Researcher: The target is an HD domain-containing protein, with this sequence: MADPDALRTRFARALEGARSPGPAATGRTPDPHRTPDPDPAPHPDPAPYADDLIARWQEPQRRYHTLTHLTAVLDHIDVLERHAADPDVVRLAAWFHDAVYLPDRSENEERSARLAERALPEAGLSAAKTAEVARLVRLTVGHDPADDDPDGQVLCDADLAVLAGPPSAYAAYTAAVREEYGFVPQDAFRTGRAAILRQLLDLPRLFRTPHGQAEWEATARYNLAAELEMLST

The starting minibinder is: GIDLFIVLKYFLKTYKRIMRSGGGEDSDEFKRLVREGAEFLSRVVANDSYADDIASLSDDDRAALEVLKRGYEALR

A model of the two together, with the target as the first chain:
Amino acid sequence: MADPDALRTRFARALEGARSPGPAATGRTPDPHRTPDPDPAPHPDPAPYADDLIARWQEPQRRYHTLTHLTAVLDHIDVLERHAADPDVVRLAAWFHDAVYLPDRSENEERSARLAERALPEAGLSAAKTAEVARLVRLTVGHDPADDDPDGQVLCDADLAVLAGPPSAYAAYTAAVREEYGFVPQDAFRTGRAAILRQLLDLPRLFRTPHGQAEWEATARYNLAAELEMLST
Amino acid sequence: GIDLFIVLKYFLKTYKRIMRSGGGEDSDEFKRLVREGAEFLSRVVANDSYADDIASLSDDDRAALEVLKRGYEALR
């Protein structure tokens, strides 16, 4: 069972990390005679934002897209952290990537990105980093980040890592997804599910980080192909 | 998840197959299609998220959707 108190702490750390002025990448020697910079404004309390997101991830229509999924994605981002340019921005994107999730609605990822665009400036995140979180959330539509996009690769790999699970974990994942679409009758669901599996298998690589390619790619492709074959019989 | 517009097109295609094979709105095949699809169809048709997709349907597909809509509304 996911632990909301631990998740509140993780959100606060990610937001604090992302709000920090990231670039120490100046080449300039300090001038001992410089004027002092003005004190920064106090940062908003992360707790109300964490609480709103936790409530969203606990909504009753969710079976797979729950706090358990969010926790797994965040844990996988920790595993992939060395591949990220800004791991705290990636973590914020994970928090938002399914924050709006209604299985009978389209464009959940776009609505989730717009939620991030509204919430994160209020929470003290810069416009540039807010835009990057929203961009990363939108990538979870297709899971096809560019070769020169390490943060997109980390998020998408972390989101897809469930596909590389052992047989029981994969079966639990597919059963939970089936429950979320309980309002779709079986033959229609098989048609829609097979279409998604074909889209994933058509990607040249499911995983783009070095870790995901080495550790997850082969197992995930086996699981997807096996499910697709089962749906076709 | 899944693309529910692809799922909607499955129902439209199945309806057209039933009608081409000589079924009608009174056929057991049509009644089963409507009964099995009622919850899905009522959610998607009432849902603003799919309004643009539904508007993009051909006239033939839109006519099929209206027949399916009458069918599941009659089950209420």

Modeller: Every structure and binding outcome here is computed, not measured by experiment.

Researcher: The first round is E36Y. Binder E36, in helix 2, only grazes target P185. What happens?

Modeller: The prediction is about level, so the starting design remains the running best. Y36 rests on P185 and hydrogen-bonds to the target's D187 backbone, while contacts around the binder's N-terminus rearrange. Gains and losses may cancel.

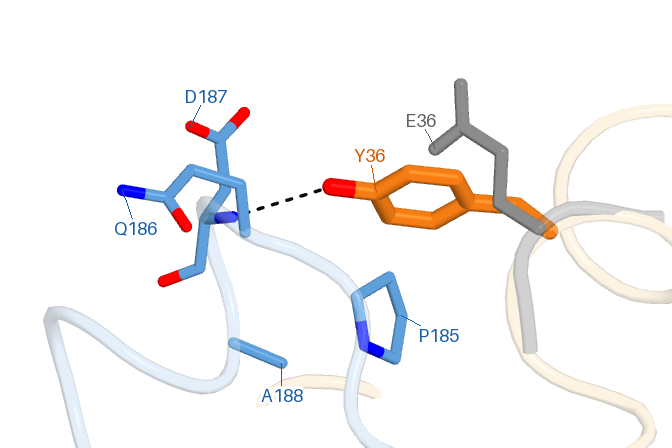
E36Y near target P185 and D187, with the old side chain gray, the new one orange and target residues blue. The close-ups each come from a single predicted structure, whose polar contacts are dashed; the description keeps to bonds found in a majority of the models.

Researcher: What about S49T? Binder S49, in helix 3, touches target R105 and S106, with a backbone hydrogen bond to S106.

Modeller: It scores below the running best. T49 keeps only R105, so losing S106 with nothing in return is the likely cost.

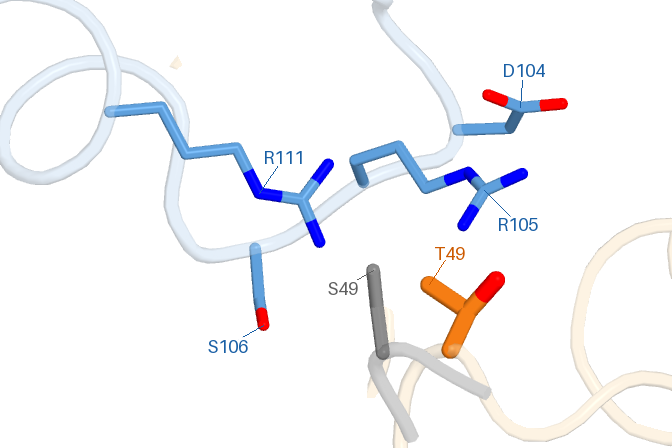
S49T beside target R105 and S106.

Researcher: Binder E39, in helix 2, lies against target F183. How does E39W fare?

Modeller: It comes out far behind in the prediction. W39 spreads over target F183, V184, P185 and A188, but the pose shifts and binder L4 loses target D104, Y181 and F183. The bulky ring may pry the binder out of position.

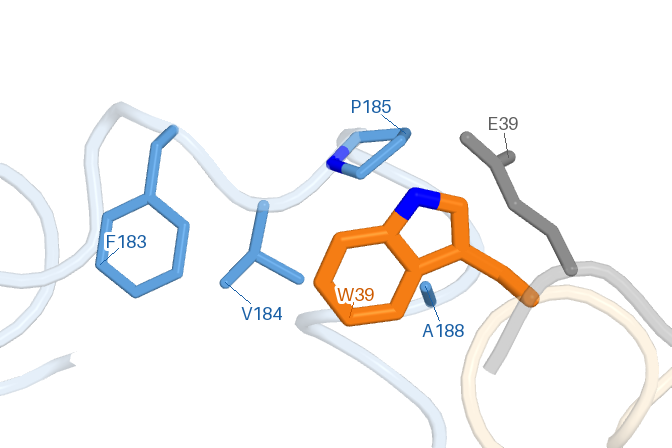
E39W near target F183 and P185, with the old binder laid onto the new pose.

Researcher: Next is I2L+F11Y+E66K. Binder I2, in the N-terminal loop, nestles among target Y181, F189, G192, R193 and I196. F11, in helix 1, meets target P185 and A188, while E66, in helix 4, has no lasting contact.

Modeller: The calculation disfavors the set. L2 loses I196, Y11 keeps the same partners, and K66 stays unengaged. Leucine may fit the hydrophobic pocket less well, but no edit is isolated.

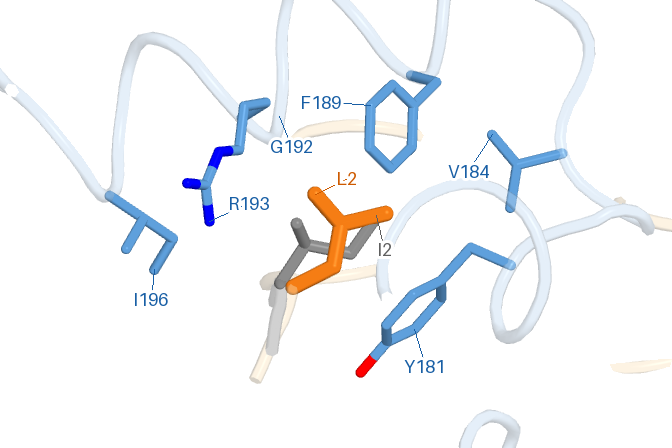
I2L among target Y181, F189 and I196.

Researcher: And N47D? Binder N47, in a loop, touches target R105 and hydrogen-bonds to it and the D104 backbone.

Modeller: The predicted effect is strongly negative. D47 gains a salt bridge with R105 but loses the backbone bond, and binder I2 and L4 shed some contacts. Aspartate lacks asparagine's hydrogen-bond donor, which may matter more than the charge pairing.

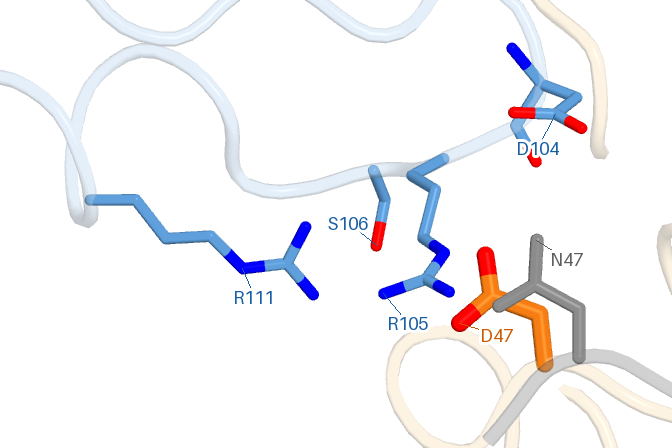
N47D beside target D104 and R105.

Researcher: What does E39D do, given binder E39's contact with target F183?

Modeller: It scores about the same and is not kept. The shorter D39 hardly reaches F183, suggesting this contact contributes little.

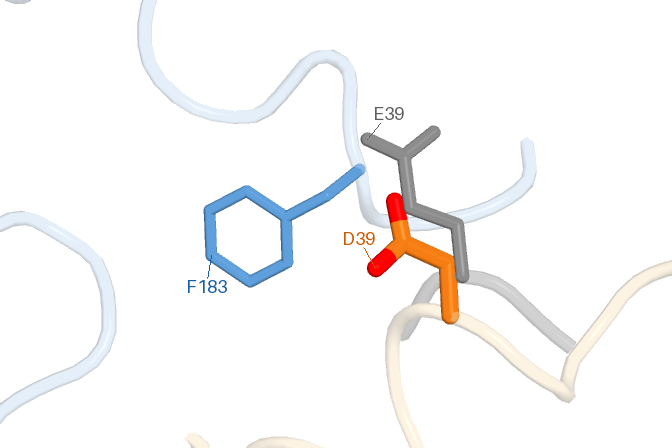
E39D beside target F183.

Researcher: Now G1H+D3G+Y10I. In the binder's loop, G1 brushes target Y181 and I196, and D3 brushes I196. Binder Y10, in helix 1, covers target D187, A188 and T191.

Modeller: This is far inferior by the score. The binder cannot be placed reliably, so no contacts are available to explain the result or single out an edit.

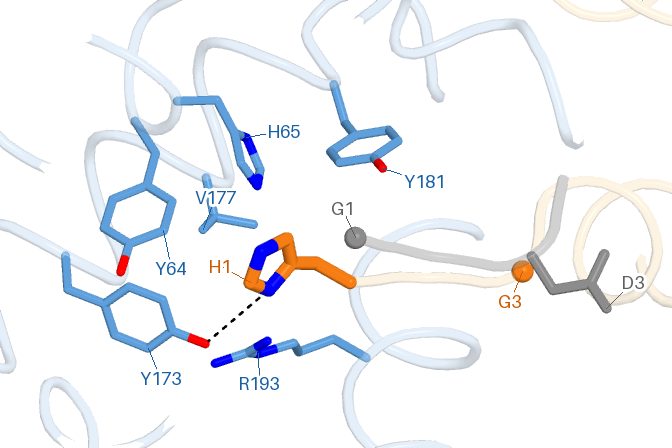
G1H+D3G near target Y181 and R193.

Researcher: How about E36Y+S49D+Y50N? Binder E36 skims target P185, while S49 and Y50, in helix 3, both lean on target R105 and S106.

Modeller: It comes out ahead in the prediction and becomes the running best. D49 forms salt bridges with target R105 and R111, N50 hydrogen-bonds to the target backbone at D104 and S106, and Y36 repeats its earlier contacts. Since E36Y alone is neutral, the gain probably involves the helix 3 pair matching this patch's positive charges and exposed backbone, though their shares are unknown.

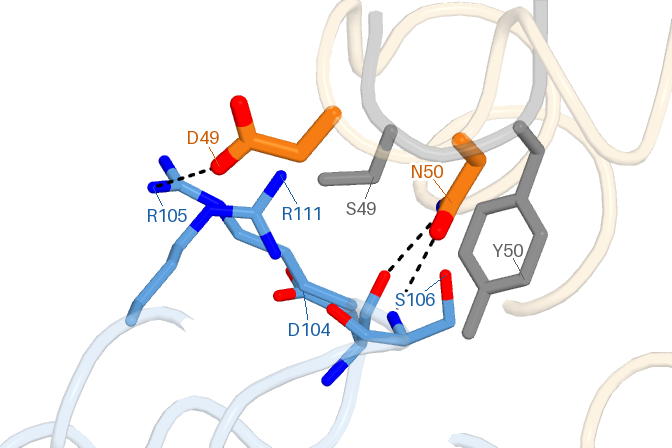
S49D+Y50N beside target D104, R105, S106 and R111.

Researcher: Binder V44, in helix 2, makes faint contact with target D104 and F183. What does V44L give?

Modeller: It scores far below the running best. L44 retains only a light touch on D104, a small change that doesn't explain the drop.

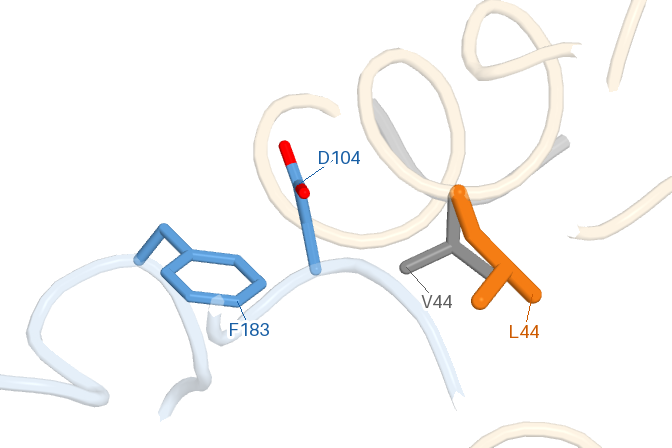
V44L near target D104 and F183.

Researcher: And V44Y, replacing that same lightly engaged valine?

Modeller: The calculation favors it, and it is carried forward. Y44 has no stable target contact, though binder I6 now meets target G192 and binder N50 adds a hydrogen bond to target S106. The benefit may be indirect, and size alone cannot explain why leucine and tyrosine differ.

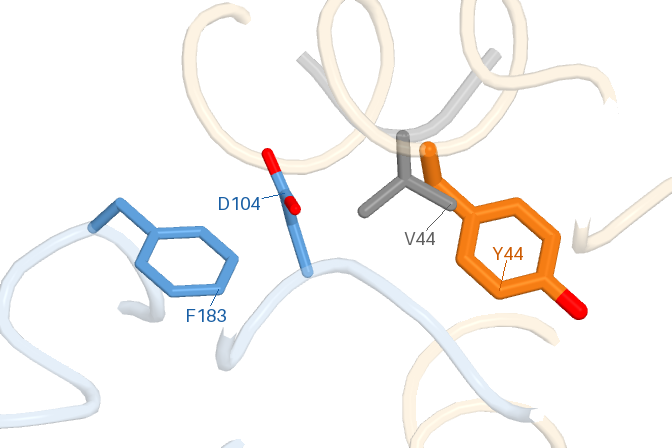
V44Y near target D104 and F183.

Researcher: This round is I2G+Y10P+E39R. Binder I2 sits among target Y181, V184, F189, G192 and R193, Y10 meets target D187 and A188, and E39 meets target F183.

Modeller: It falls far behind in the prediction, with no trustworthy pose. Glycine removes a hydrophobic side chain, proline can break a helix, and arginine reverses a charge. Any could contribute.

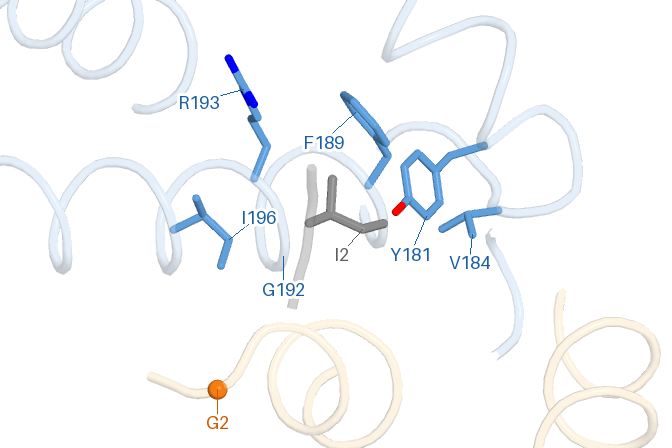
I2G among target Y181, F189 and R193, with the variant laid onto the earlier design's pose.

Researcher: What about I6A? Binder I6, in helix 1, presses against target T191, G192 and A195.

Modeller: The predicted effect is positive, so A6 joins the running best. It only skims those residues, while binder D3 gains target A195 and binder Y10 regains T191. A smaller side chain may let its neighbours settle against the target helix.

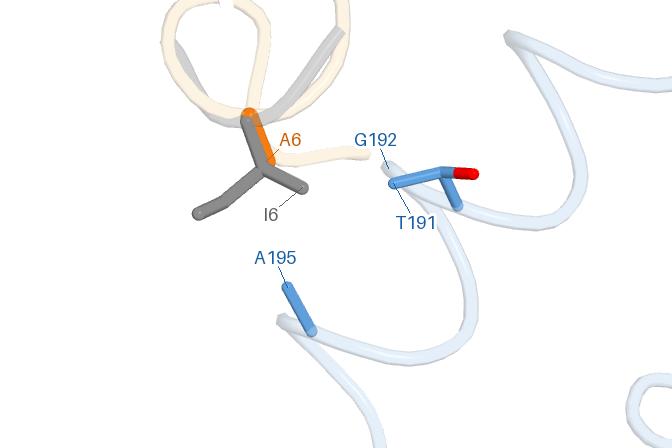
I6A facing target T191, G192 and A195.

Researcher: Binder D3 touches target A195 and I196, and its backbone hydrogen-bonds to that of target G192. How does D3E do?

Modeller: It is inferior by the score. E3 keeps those contacts and adds a hydrogen bond to target Q199, so the contacts don't account for the loss.

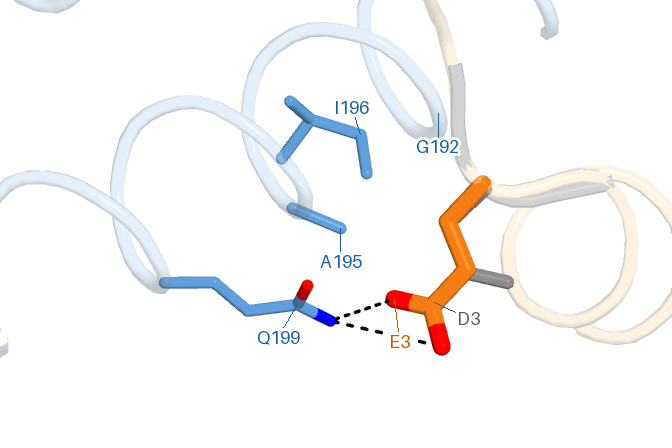
D3E near target G192, A195, I196 and Q199.

Researcher: And Y10E, where the binder's ring lies across target D187, A188 and T191?

Modeller: The calculation strongly disfavors it. E10 holds only T191. It probably suffers from losing the ring's broad surface, and perhaps from bringing negative charge near D187.

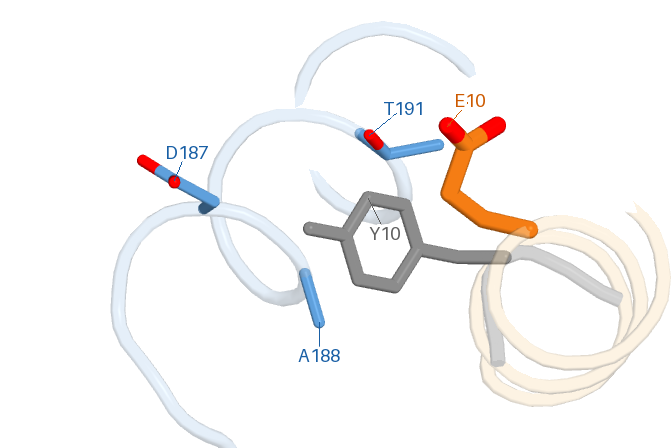
Y10E beside target D187, A188 and T191.

Researcher: Next is I2R+A6V+R43K. Binder I2 fills the pocket by target Y181 and F189, and A6 grazes the target helix around G192. Binder R43, in helix 2, touches target F183 and forms a salt bridge with target D104.

Modeller: It scores far below the running best and yields no dependable pose. Putting a charge into a largely hydrophobic pocket is a plausible cause, but the edits cannot be separated.

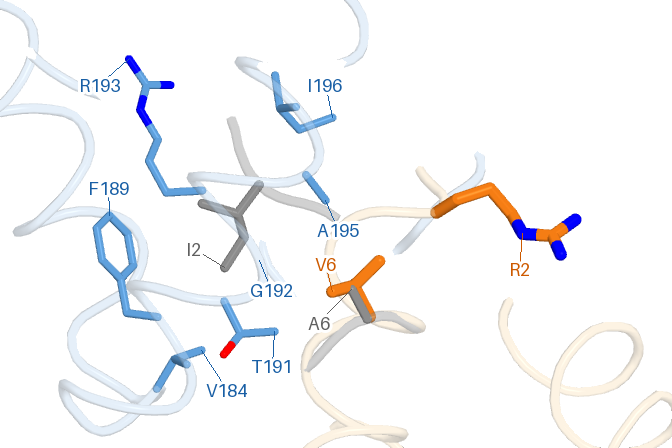
I2R+A6V near target F189, G192 and A195, with the variant laid onto the earlier design's pose.

Researcher: Binder L4, in helix 1, contacts target D104, R105 and Y181. What happens with L4F?

Modeller: The predicted effect is large and negative. F4 adds target F183, but binder F40 loses target V184. Binder D49 loses its packing against target R105 and R111 and sits near the like charge of target E107. The larger ring seems to disturb the surrounding fit.

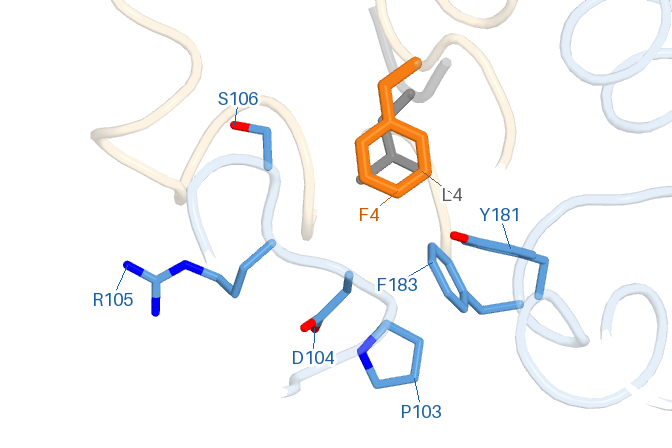
L4F among target D104, R105, Y181 and F183.

Researcher: Which design is best overall?

Modeller: The one carrying I6A+E36Y+V44Y+S49D+Y50N, which scores far above the start and has a confidently predicted interface: GIDLFAVLKYFLKTYKRIMRSGGGEDSDEFKRLVRYGAEFLSRYVANDDNADDIASLSDDDRAALEVLKRGYEALR

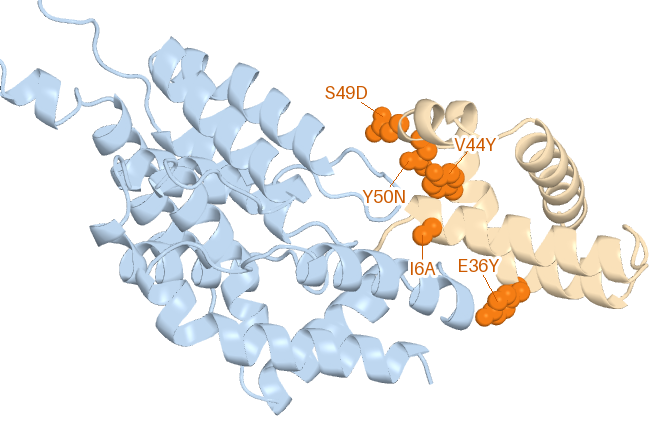
The final complex, with the target pale blue, the binder pale orange and side chains that differ from the start as orange spheres.

Researcher: What does this target want from a binder?

Modeller: The predictions favor closely fitted nonpolar side chains along the target stretch from Y181 to I196: binder I2 in the pocket, leucine at 4, a small residue at 6, and tyrosine at 10. The binder's F11 and Y36 rings cover target P185, while its F40 pairs backbones with target F183.

Around target D104 to R111, they favor complementary polar groups on the binder: R43 opposite D104, an acid at 49 for the arginines, and neutral amides at 47 and 50. Tyrosine is also preferred at 44, for unclear reasons.

They disfavor bulky rings at binder positions 4 and 39, acids at 10 and 47, glutamate at 3, leucine at 44 and threonine at 49. An added contact can leave predicted binding worse, so each edit is best judged by what happens across the whole interface.